The target is a DUF2490 domain-containing protein from Tenacibaculum.

Target sequence: MTKRTYLYLLFSFYFAVGVGQNEWAGGWLPKFNISKKIAPTYKWVAGIETREEITTEPLMASHQLLDISNYFSVQIGANSRLNIGYIIRFKGEDVIHRSTQQFNCTSIYANYKLAHRFAVEQFFQKNKNPQYRGRYRLTFEKALNGDKIDVKEWYFKGANEYLYQFNARDFEIRIVPSMGYLWNKNNKIEFGLDYRLAKVGKENTSQNIWFRTTWYFTIQ

Starting nanobody, numbered sequentially along the chain: DVQLVESGGGLVQPGGSLRLSCAASGDTFSIQLMGWYRQAPGKQRELVATINVGGSTDYADSVKGRFTISRDNAKNTVYLQMNSLRPEDTAVYYCNAKGLDQLGTWYSYWGQGTLVTVSS

Predicted structure:
Amino acid sequence: MTKRTYLYLLFSFYFAVGVGQNEWAGGWLPKFNISKKIAPTYKWVAGIETREEITTEPLMASHQLLDISNYFSVQIGANSRLNIGYIIRFKGEDVIHRSTQQFNCTSIYANYKLAHRFAVEQFFQKNKNPQYRGRYRLTFEKALNGDKIDVKEWYFKGANEYLYQFNARDFEIRIVPSMGYLWNKNNKIEFGLDYRLAKVGKENTSQNIWFRTTWYFTIQ
Amino acid sequence: DVQLVESGGGLVQPGGSLRLSCAASGDTFSIQLMGWYRQAPGKQRELVATINVGGSTDYADSVKGRFTISRDNAKNTVYLQMNSLRPEDTAVYYCNAKGLDQLGTWYSYWGQGTLVTVSS
């Protein structure tokens, strides 16, 4: 498969998703993460992410939400971590609070990595009942220029995630192919296409596609 | 940082055996994969064998059935048992350890190497 064929397939997928709807549902998800090892097995991670919806008739960009997140992470084994997170989402006039507990397990091979994330989430909002969600993500990551990712090198990352909202009994699937670039020891940048199939098996099943850009920075 | 010290290299006749050892020290808690590479004169460094924290192993085709990698977690040490050695196994053998850094990228550390010579 040639580079032009690859690019054409990507464009064809993008157009197929957009043309299948009266209004195109998708946009841009810029994110910045900062992390610091605060003790030998403890890490702090903070982040900011926005959601910018882009429509096509008319062509417009609109801000949807802002997430501010904090996580504390403890390594409990050579390949496993426990995380506790707190996220505040600003969505118009609404403020939504989320607490989350995660278990991460990673397997490294000679030239690729598999990572599993199991998480439960609790959502709280003024004058609304709490909402609960479980999720599982499998991530594949492969070095493109040898047996590891070196500085100034690209890598591939693909994620497949399943989400279940317990209150509404909604099931969601996410598929996120990405390319990343290790700029230096403290900075890497990822670009991804985040495809989401929401409310699977229901009459109001919906699809979204988001362009993700993520900057990861670590404090030494 | 992680420091890796290889030992067990030497001169052996064809058909003989050697056991290489690689002891890891320093920040070893996060090491997820250890393995052996070799580099013969005038050739590129090639993978020989790996072992992950779960004990899963992988071998180069040229050494399958002759070499065995194993790990002692209590000592942070990995071993390479080399049996039925051939002249083409002559190389400097390097220990390698891989783990994840704070960005979730792989770090890799190398030992200084130990020479294995197979000749009569």
């Amino acid at each position: 498969m040639t580079k032009r064929t690859y690019l054409y397939l990507l464009f064809s997928f993008y157009f197929a998703v957009g043309v299948g709807q009266n209004e195109w549902a998708g946009g841009w998800l810029p994110k910045f993460n900062i992390s610091k090892k605060i003790a030998p097995t403890y890490k702090w991670v903070a982040g900011i992410e926005t959601r910018e919806e882009i429509t096509t008739e008319p062509l417009m960009a609109s801000h949807q939400l802002l997430d501010i997140s904090n996580y504390f992470s403890v390594q409990i084994g050579a390949n496993s971590r426990l995380n506790i997170g707190y996220i505040i989402r600003f969505k118009g006039e609404d403020v939504i609070h989320r607490s989350t507990q995660q278990f991460n397990c990673t397997s490294i091979y000679a030239n690729y990595k598999l990572a599993h994330r199991f998480a439960v989430e609790q959502f709280f909002q003024k004058n609304k009942n709490p909402q609960y969600r479980g999720r599982y993500r499998l991530t594949f990551e492969k070095a493109l220029n040898g047996d590891k990712i070196d500085v100034k090198e690209w890598y591939f990352k693909g994620a497949n995630e399943y989400l279940y909202q317990f209150n509404a009994r909604d099931f969601e699937i996410r598929i996120v192919p990405s390319m990343g670039y290790l700029w230096n020891k403290n900075n890497k940048i990822e670009f991804g296409l985040d495809y989401r199939l929401a409310k699977v098996g229901k009459e109001n099943t919906s699809q979204n596609i988001w362009f993700r850009t993520t900057w990861y920075f670590t404090i030494q | 940082d992680v420091q890796l010290v290889e030992s067990g290299g030497g001169l052996v006749q064809p058909g003989g055996s050697l056991r290489l050892s690689c002891a890891a020290s320093g920040d070893t808690f996060s090491i997820q994969l250890m393995g052996w590479y070799r580099q013969a004169p005038g050739k590129q460094r090639e993978l020989v064998a790996t072992i992950n924290v779960g004990g899963s192993t992988d071998y180069a085709d040229s050494v399958k059935g002759r070499f065995t990698i194993s790990r002692d977690n209590a000592k942070n040490t990995v071993y390479l048992q080399m049996n039925s050695l051939r002249p083409e196994d002559t190389a400097v053998y390097y220990c390698n350890a891989k783990g994840l850094d704070q960005l979730g990228t792989w770090y890799s550390y190398w030992g200084q190497g130990t020479l294995v010579t197979v000749s009569s």

The structures and binding changes described here are all computed predictions, and none is a measurement.

Q: What does Trp106Leu do in the binder's CDR3?

A: Predicted affinity decreases. Trp106 lies against the target's Asn111, Tyr112, Lys113, Ala143, Asp147 and Lys148, whereas the leucine variant cannot be docked reliably. Losing the broad ring may cost packing here, though that does not show that the position needs a large residue. The starting design remains the reference, the best so far.

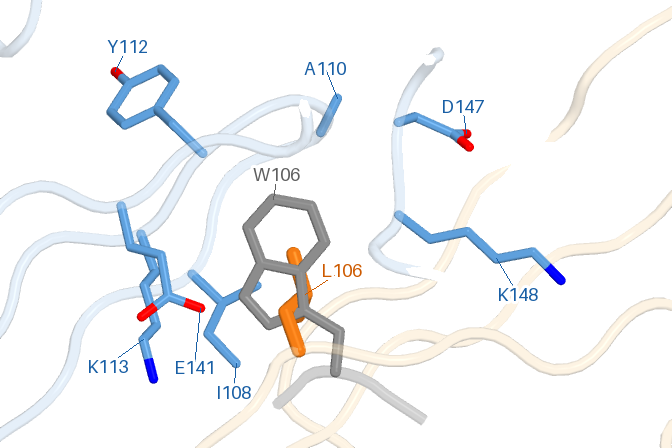
Trp106Leu near the target's Tyr112, Lys113 and Asp147, with the old side chain gray, the new one orange and target residues blue. The close-ups each come from a single predicted structure, whose polar contacts are dashed; the text goes by what most predictions agree on, which may be fewer bonds.

Q: How does Ser30Trp fare in CDR1?

A: Predicted binding is about the same. Ser30 only grazes the target's Gln75 and Ala78, while tryptophan reaches Pro40, Thr41 and Gln75. Meanwhile the binder's Leu103 loses contact with target Asn187 and Tyr216, so gain and loss may cancel. The swap is not kept.

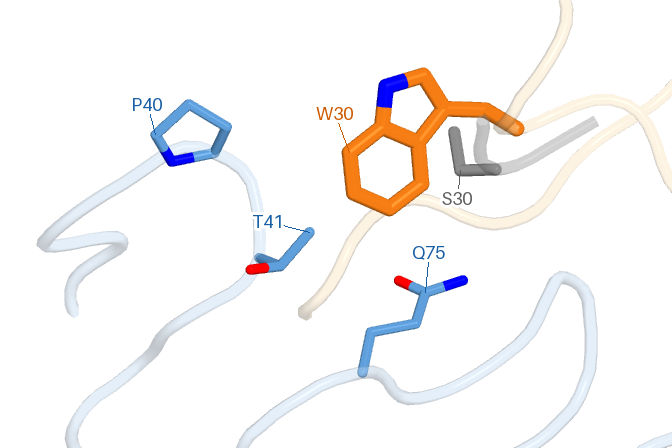
Ser30Trp beside the target's Pro40, Thr41 and Gln75.

Q: What about Leu33Met, also in CDR1?

A: The variant underperforms in silico and is dropped. Leu33 rests on the target's Ile108 and Tyr109, a natural setting for a nonpolar side chain. Methionine is nonpolar too, but unbranched and more flexible, and it yields no dependable binding mode. Shape seems to matter as well as hydrophobicity.

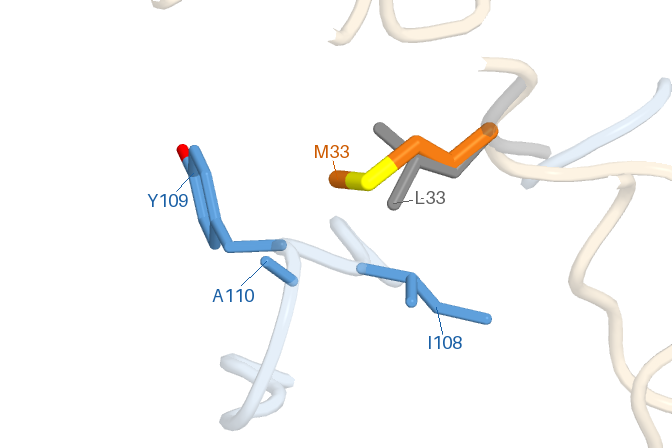
Leu33Met laid onto the earlier design's pose, with target Ile108, Tyr109 and Ala110.

Q: What comes of Asp27Leu + Ser30Leu + Leu33Gly + Leu103Tyr, spanning CDR1 and CDR3?

A: This is a poorer predicted binder, so the reference stands. Asp27 and Ser30 hardly meet the target, but glycine removes the side chain that covers target Ile108 and Tyr109. Tyrosine also puts a larger ring where Leu103 fits against the target's Asn186, Asn187, Lys188, Tyr216 and Thr218. The variant's placement is uncertain, and no single swap can be blamed.

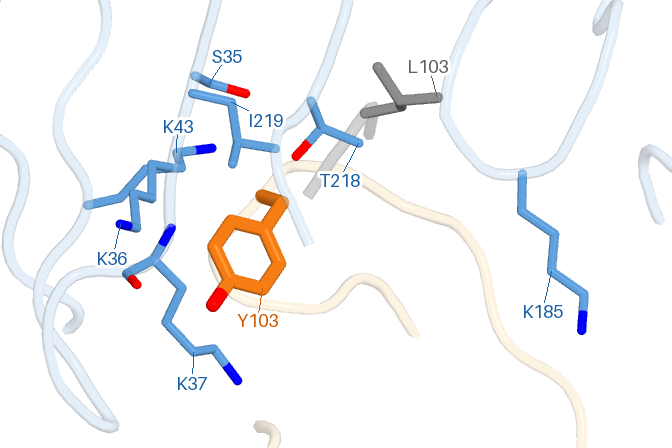
Leu103Tyr laid onto the earlier design's pose, near target Lys37, Lys185 and Thr218.

Q: And Leu33Ala on its own?

A: Predicted affinity decreases, and the swap is set aside. No trustworthy complex emerges, plausibly because a methyl group is too short to replace leucine against the target's Ile108 and Tyr109.

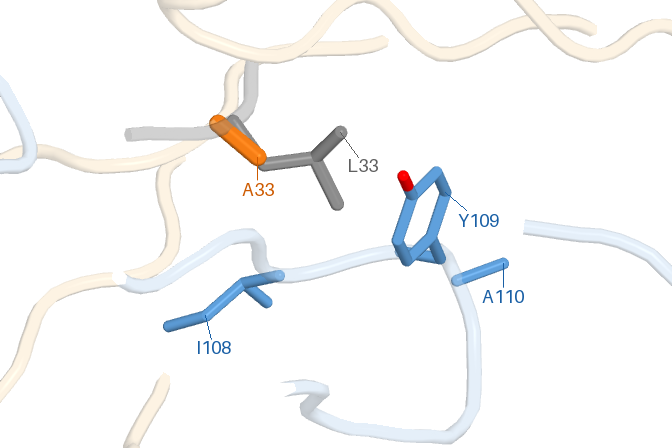
Leu33Ala with the target's Ile108, Tyr109 and Ala110.

Q: What happens with Asp27Gln in CDR1?

A: It underperforms in silico and is discarded. Asp27 only brushes the target's Lys37, yet with glutamine the binder has no well-defined position. A loose attraction between opposite charges could be lost, but so faint a contact does not really explain the result.

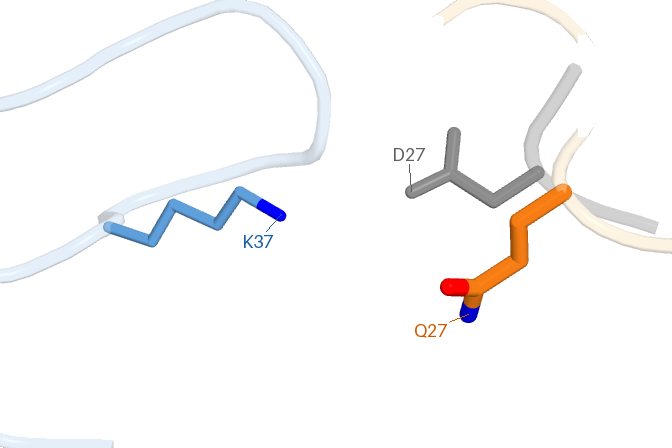
Asp27Gln near the target's Lys37.

Q: How does the CDR3 pair Leu103Gln + Thr105Ile compare?

A: Predicted affinity increases, and this design becomes the reference. Thr105 barely reaches the target's Leu182 and Lys188, whereas isoleucine packs against Ile149 and Leu182, matching nonpolar with nonpolar. Gln103 gives up leucine's packing on target Asn187, Lys188 and Tyr216, but keeps the backbone hydrogen bond to Lys188 and adds a bond to the Asn186 backbone. Elsewhere, binder Ser108 leaves target Lys148. The new hydrophobic contact is a plausible source of the gain, though this step cannot separate the swaps.

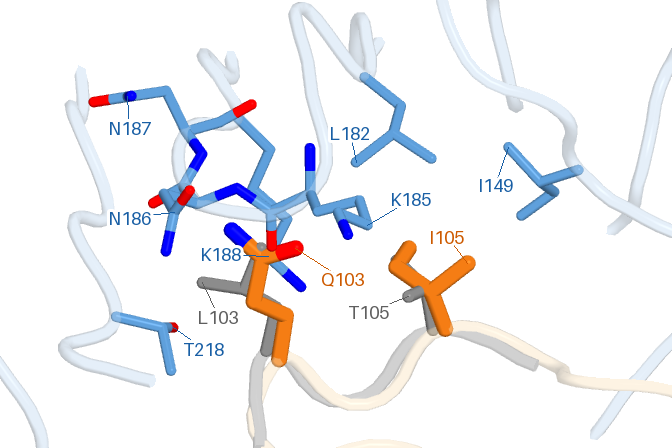
Leu103Gln + Thr105Ile with target Ile149, Leu182, Asn186 and Lys188.

Q: Where does Leu33Ile + Ile105Asn take the design?

A: It is a far poorer predicted binder, and neither swap is kept. Isoleucine moves the branch point of the side chain facing target Ile108 and Tyr109, while asparagine offers a polar amide to Ile149 and Leu182. The complex can no longer be modelled with confidence, and either change, or both, could be responsible.

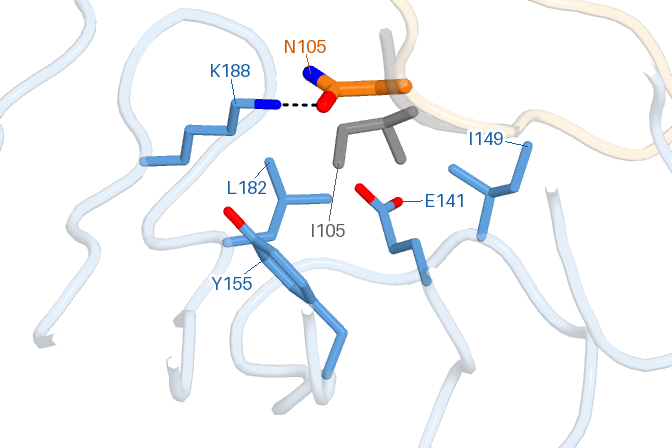
Ile105Asn near the target's Ile149, Tyr155 and Leu182.

Q: What is the effect of Ile105Arg alone?

A: Predicted affinity decreases, so Ile105 stays. Arginine still touches the target's Leu182 but loses Ile149, and the return of binder Ser108 to target Lys148 does not make up the difference. This patch appears to prefer a compact nonpolar group to a long charged one.

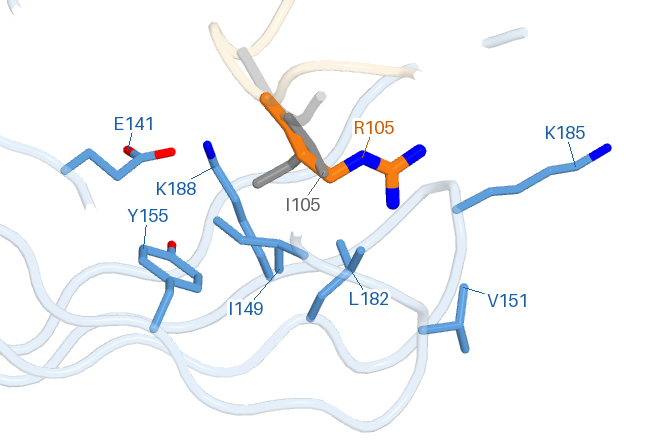
Ile105Arg with the target's Ile149, Leu182 and Lys188.

Q: What does Trp106Val do in CDR3?

A: It outperforms the reference in silico and takes its place. Tryptophan here contacts the target's Asn111, Tyr112, Lys113, Lys148 and Ile149, while valine sits on Ile108 and Lys113. New hydrogen bonds link binder Ser30 to target Gln75, binder Gln102 to target Gln220, and binder Gln103 to the backbone of target Asn184. The salt bridge from binder Lys98 to target Asp147 disappears.

A short side chain, branched next to the backbone, may let the binder settle differently. Smaller size alone is an unlikely explanation, since leucine lowered predicted affinity here, although in a design that also differed at 103 and 105.

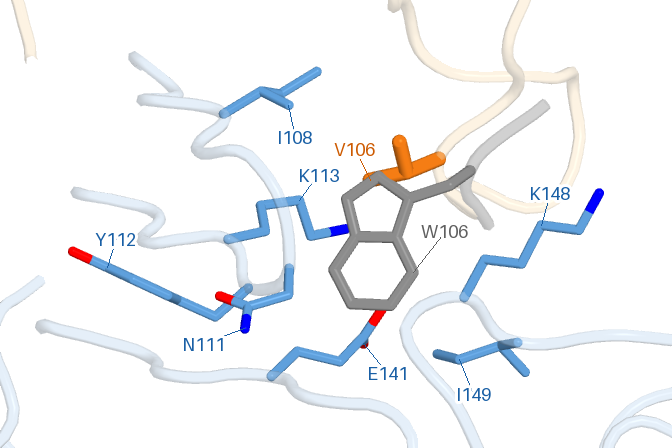
Trp106Val with target Ile108, Tyr112, Lys113 and Lys148.

Q: How is Leu100Arg received in CDR3?

A: Predicted affinity decreases sharply, and the swap is rejected. Leu100 packs on the target's Thr106, Ile108 and Lys113. Arginine keeps Ile108 and hydrogen-bonds to Thr106, but brings its positive charge close to that of Lys113. In CDR1, Ser30 loses its bond to target Gln75, and Gln32 loses hold of target Ala78. Repulsion and this loosening probably outweigh the contacts that binder Gln103 gains with target Asn186 and Lys188.

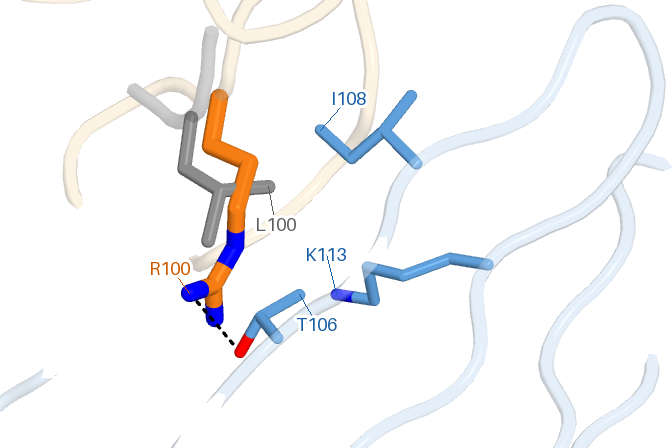
Leu100Arg beside the target's Thr106, Ile108 and Lys113.

Q: And Leu33Arg, in CDR1?

A: The variant badly underperforms in silico, leaving the reference unchanged. A long, charged side chain replaces the leucine on target Ile108 and Tyr109, and no convincing bound arrangement is found. Together with methionine and alanine, this suggests a site particular about size, shape and polarity.

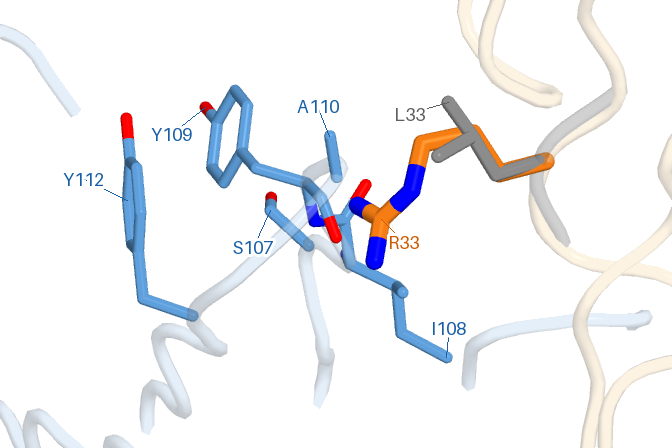
Leu33Arg laid onto the earlier design's pose, near target Ile108, Tyr109 and Tyr112.

Q: What follows from Gly99Arg + Gly104Arg in CDR3?

A: The result is a poorer predicted binder, and both glycines stay. Position 99 only skims the target's Ile108 with either residue. Arg104 preserves the backbone hydrogen bond to target Lys113 and adds a bond to Thr106, but sits near the positive charges of Lys43 and Lys113. Binder Gln102 also gains packing on target Thr218. Repulsion is a reasonable suspect, though replacing either glycine could also strain the loop.

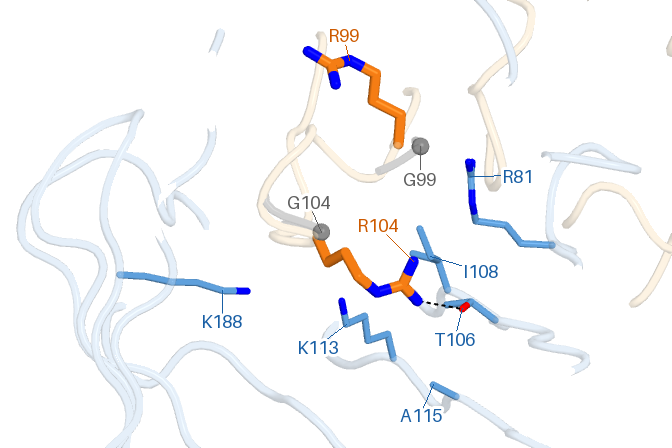
Gly99Arg + Gly104Arg with target Thr106, Ile108 and Lys113.

Q: What does Gln32Ser change in CDR1?

A: Predicted affinity holds roughly level, and the swap is not adopted. Gln32 hydrogen-bonds to the target's Thr106 and the backbone of Ala78, and packs on Ala78, Asn79 and Ile108. Serine keeps only the contact with Ala78. Glutamine's bonds may therefore be worth little overall, perhaps because ordering a long polar side chain and stripping its water have costs.

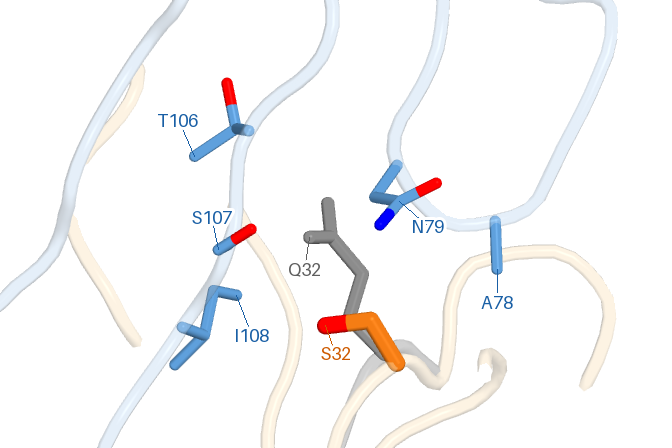
Gln32Ser with the target's Ala78, Asn79 and Thr106.

Q: What about Gln32Asn at the same position?

A: This is a better predicted binder and becomes the reference. Asparagine, shorter by a methylene, leaves the target's Ala78 and Asn79, hydrogen-bonds to the backbone of Thr106 and Ile108, and still packs on Ile108. Binder Val106 loses contact with target Lys113. The shorter amide seems to match this strand's backbone in a way that neither glutamine nor serine does.

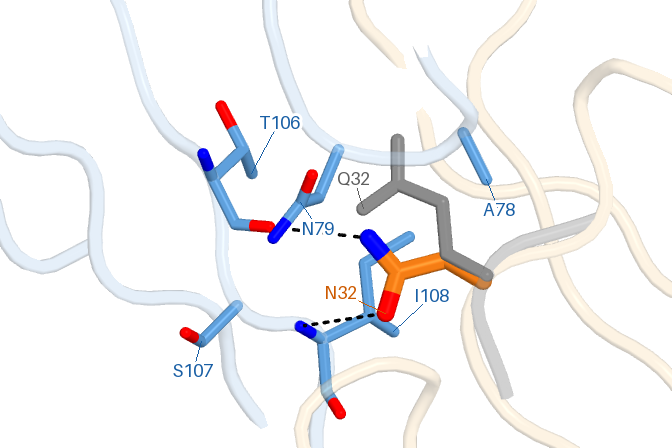
Gln32Asn with target Ala78, Thr106, Ser107 and Ile108.

Q: How does Tyr107Val fare in CDR3?

A: It performs about equally in silico, so the reference is retained. Neither tyrosine nor valine makes lasting contact with the target, which fits the lack of effect.

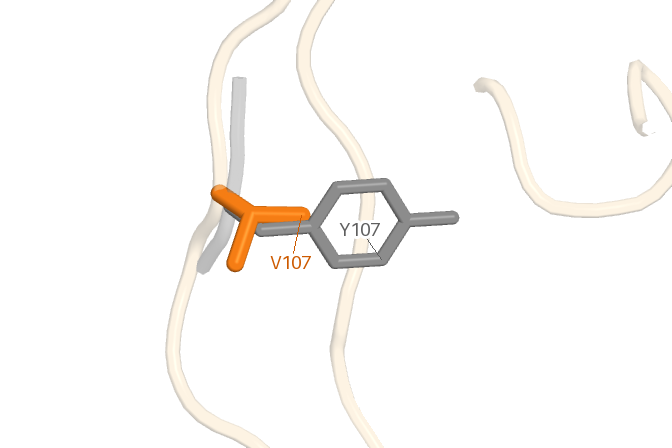
Tyr107Val, with no target residue close enough to be drawn.

Q: What happens with Ile31Val + Leu100Pro + Gln103Leu + Tyr107Val, across CDR1 and CDR3?

A: Predicted affinity increases, and all these swaps are carried forward. Leu103 gives up glutamine's bonds to the backbone of target Asn184 and Lys185, regains packing on Asn186, Asn187, Lys188 and Tyr216, and keeps both the Thr218 contact and its backbone bond to Lys188. Pro100 only grazes target Ile108, where leucine packed on Thr106 and Ile108, but its ring may stiffen the loop. Position 31 still just brushes target Ala78, and 107 stays clear.

Elsewhere, the binder's Phe29 backbone bonds to target Gln75, its Gln102 bonds to target Thr218, and its Val106 returns to target Lys113. Packing is lost between binder Lys98 and target Ile108, and between binder Gln102 and target Lys37. Tyr107Val was neutral alone, but the credit cannot be assigned to any one swap.

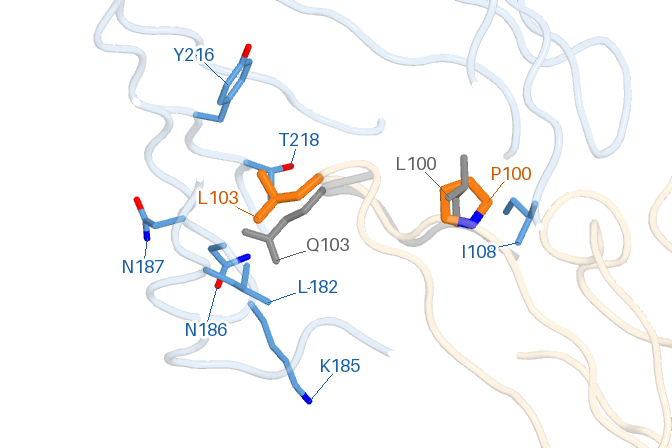
Leu100Pro + Gln103Leu with target Ile108, Asn186, Tyr216 and Thr218.

This design is the best of the run, a far better predicted binder than the start, with a confidently modelled interface. Its net changes are Ile31Val + Gln32Asn + Leu100Pro + Thr105Ile + Trp106Val + Tyr107Val.

Final sequence: DVQLVESGGGLVQPGGSLRLSCAASGDTFSVNLMGWYRQAPGKQRELVATINVGGSTDYADSVKGRFTISRDNAKNTVYLQMNSLRPEDTAVYYCNAKGPDQLGIVVSYWGQGTLVTVSS

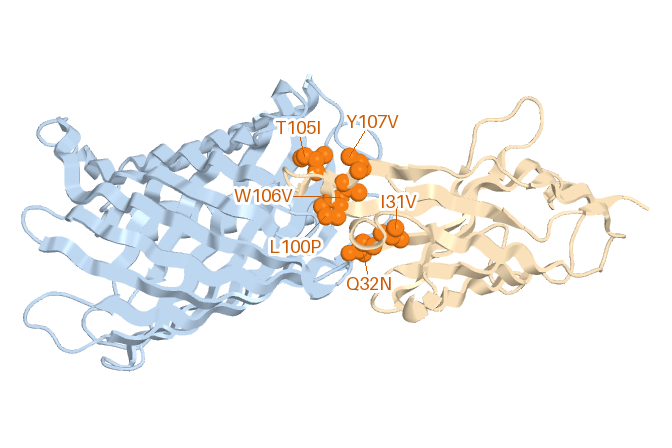
The whole final complex, with the target pale blue, the binder pale orange and side chains that differ from the start as orange spheres.

The predictions favor a binder that closely surrounds the target's Ile108. In CDR1, that means leucine at 33 against target Ile108 and Tyr109, and asparagine's short amide at 32 to meet the neighboring backbone. In CDR3, valine at 106 suits target Ile108 and Lys113, and a nonpolar isoleucine at 105 suits Ile149, Tyr155 and Leu182.

Binder position 103 bonds through its backbone to target Lys188 and accepts leucine or glutamine, with leucine packing more widely. Gly104 bonds through its backbone to target Lys113. The binder's Phe29, Val53, Lys98 and Gln102, never varied, add contacts with target Gln75, Asn79, Ala110 and Thr218, respectively. Proline is accommodated at binder position 100, while the swaps at 30 and 107 make little difference alone.

The predictions argue against replacing the binder's Leu33 or Asp27, against arginine on the nonpolar patch at 105, and against positive charge near the target's Lys113, as at binder position 100 and probably 104. They favor side chains of the right length and shape over those that simply touch more of the target.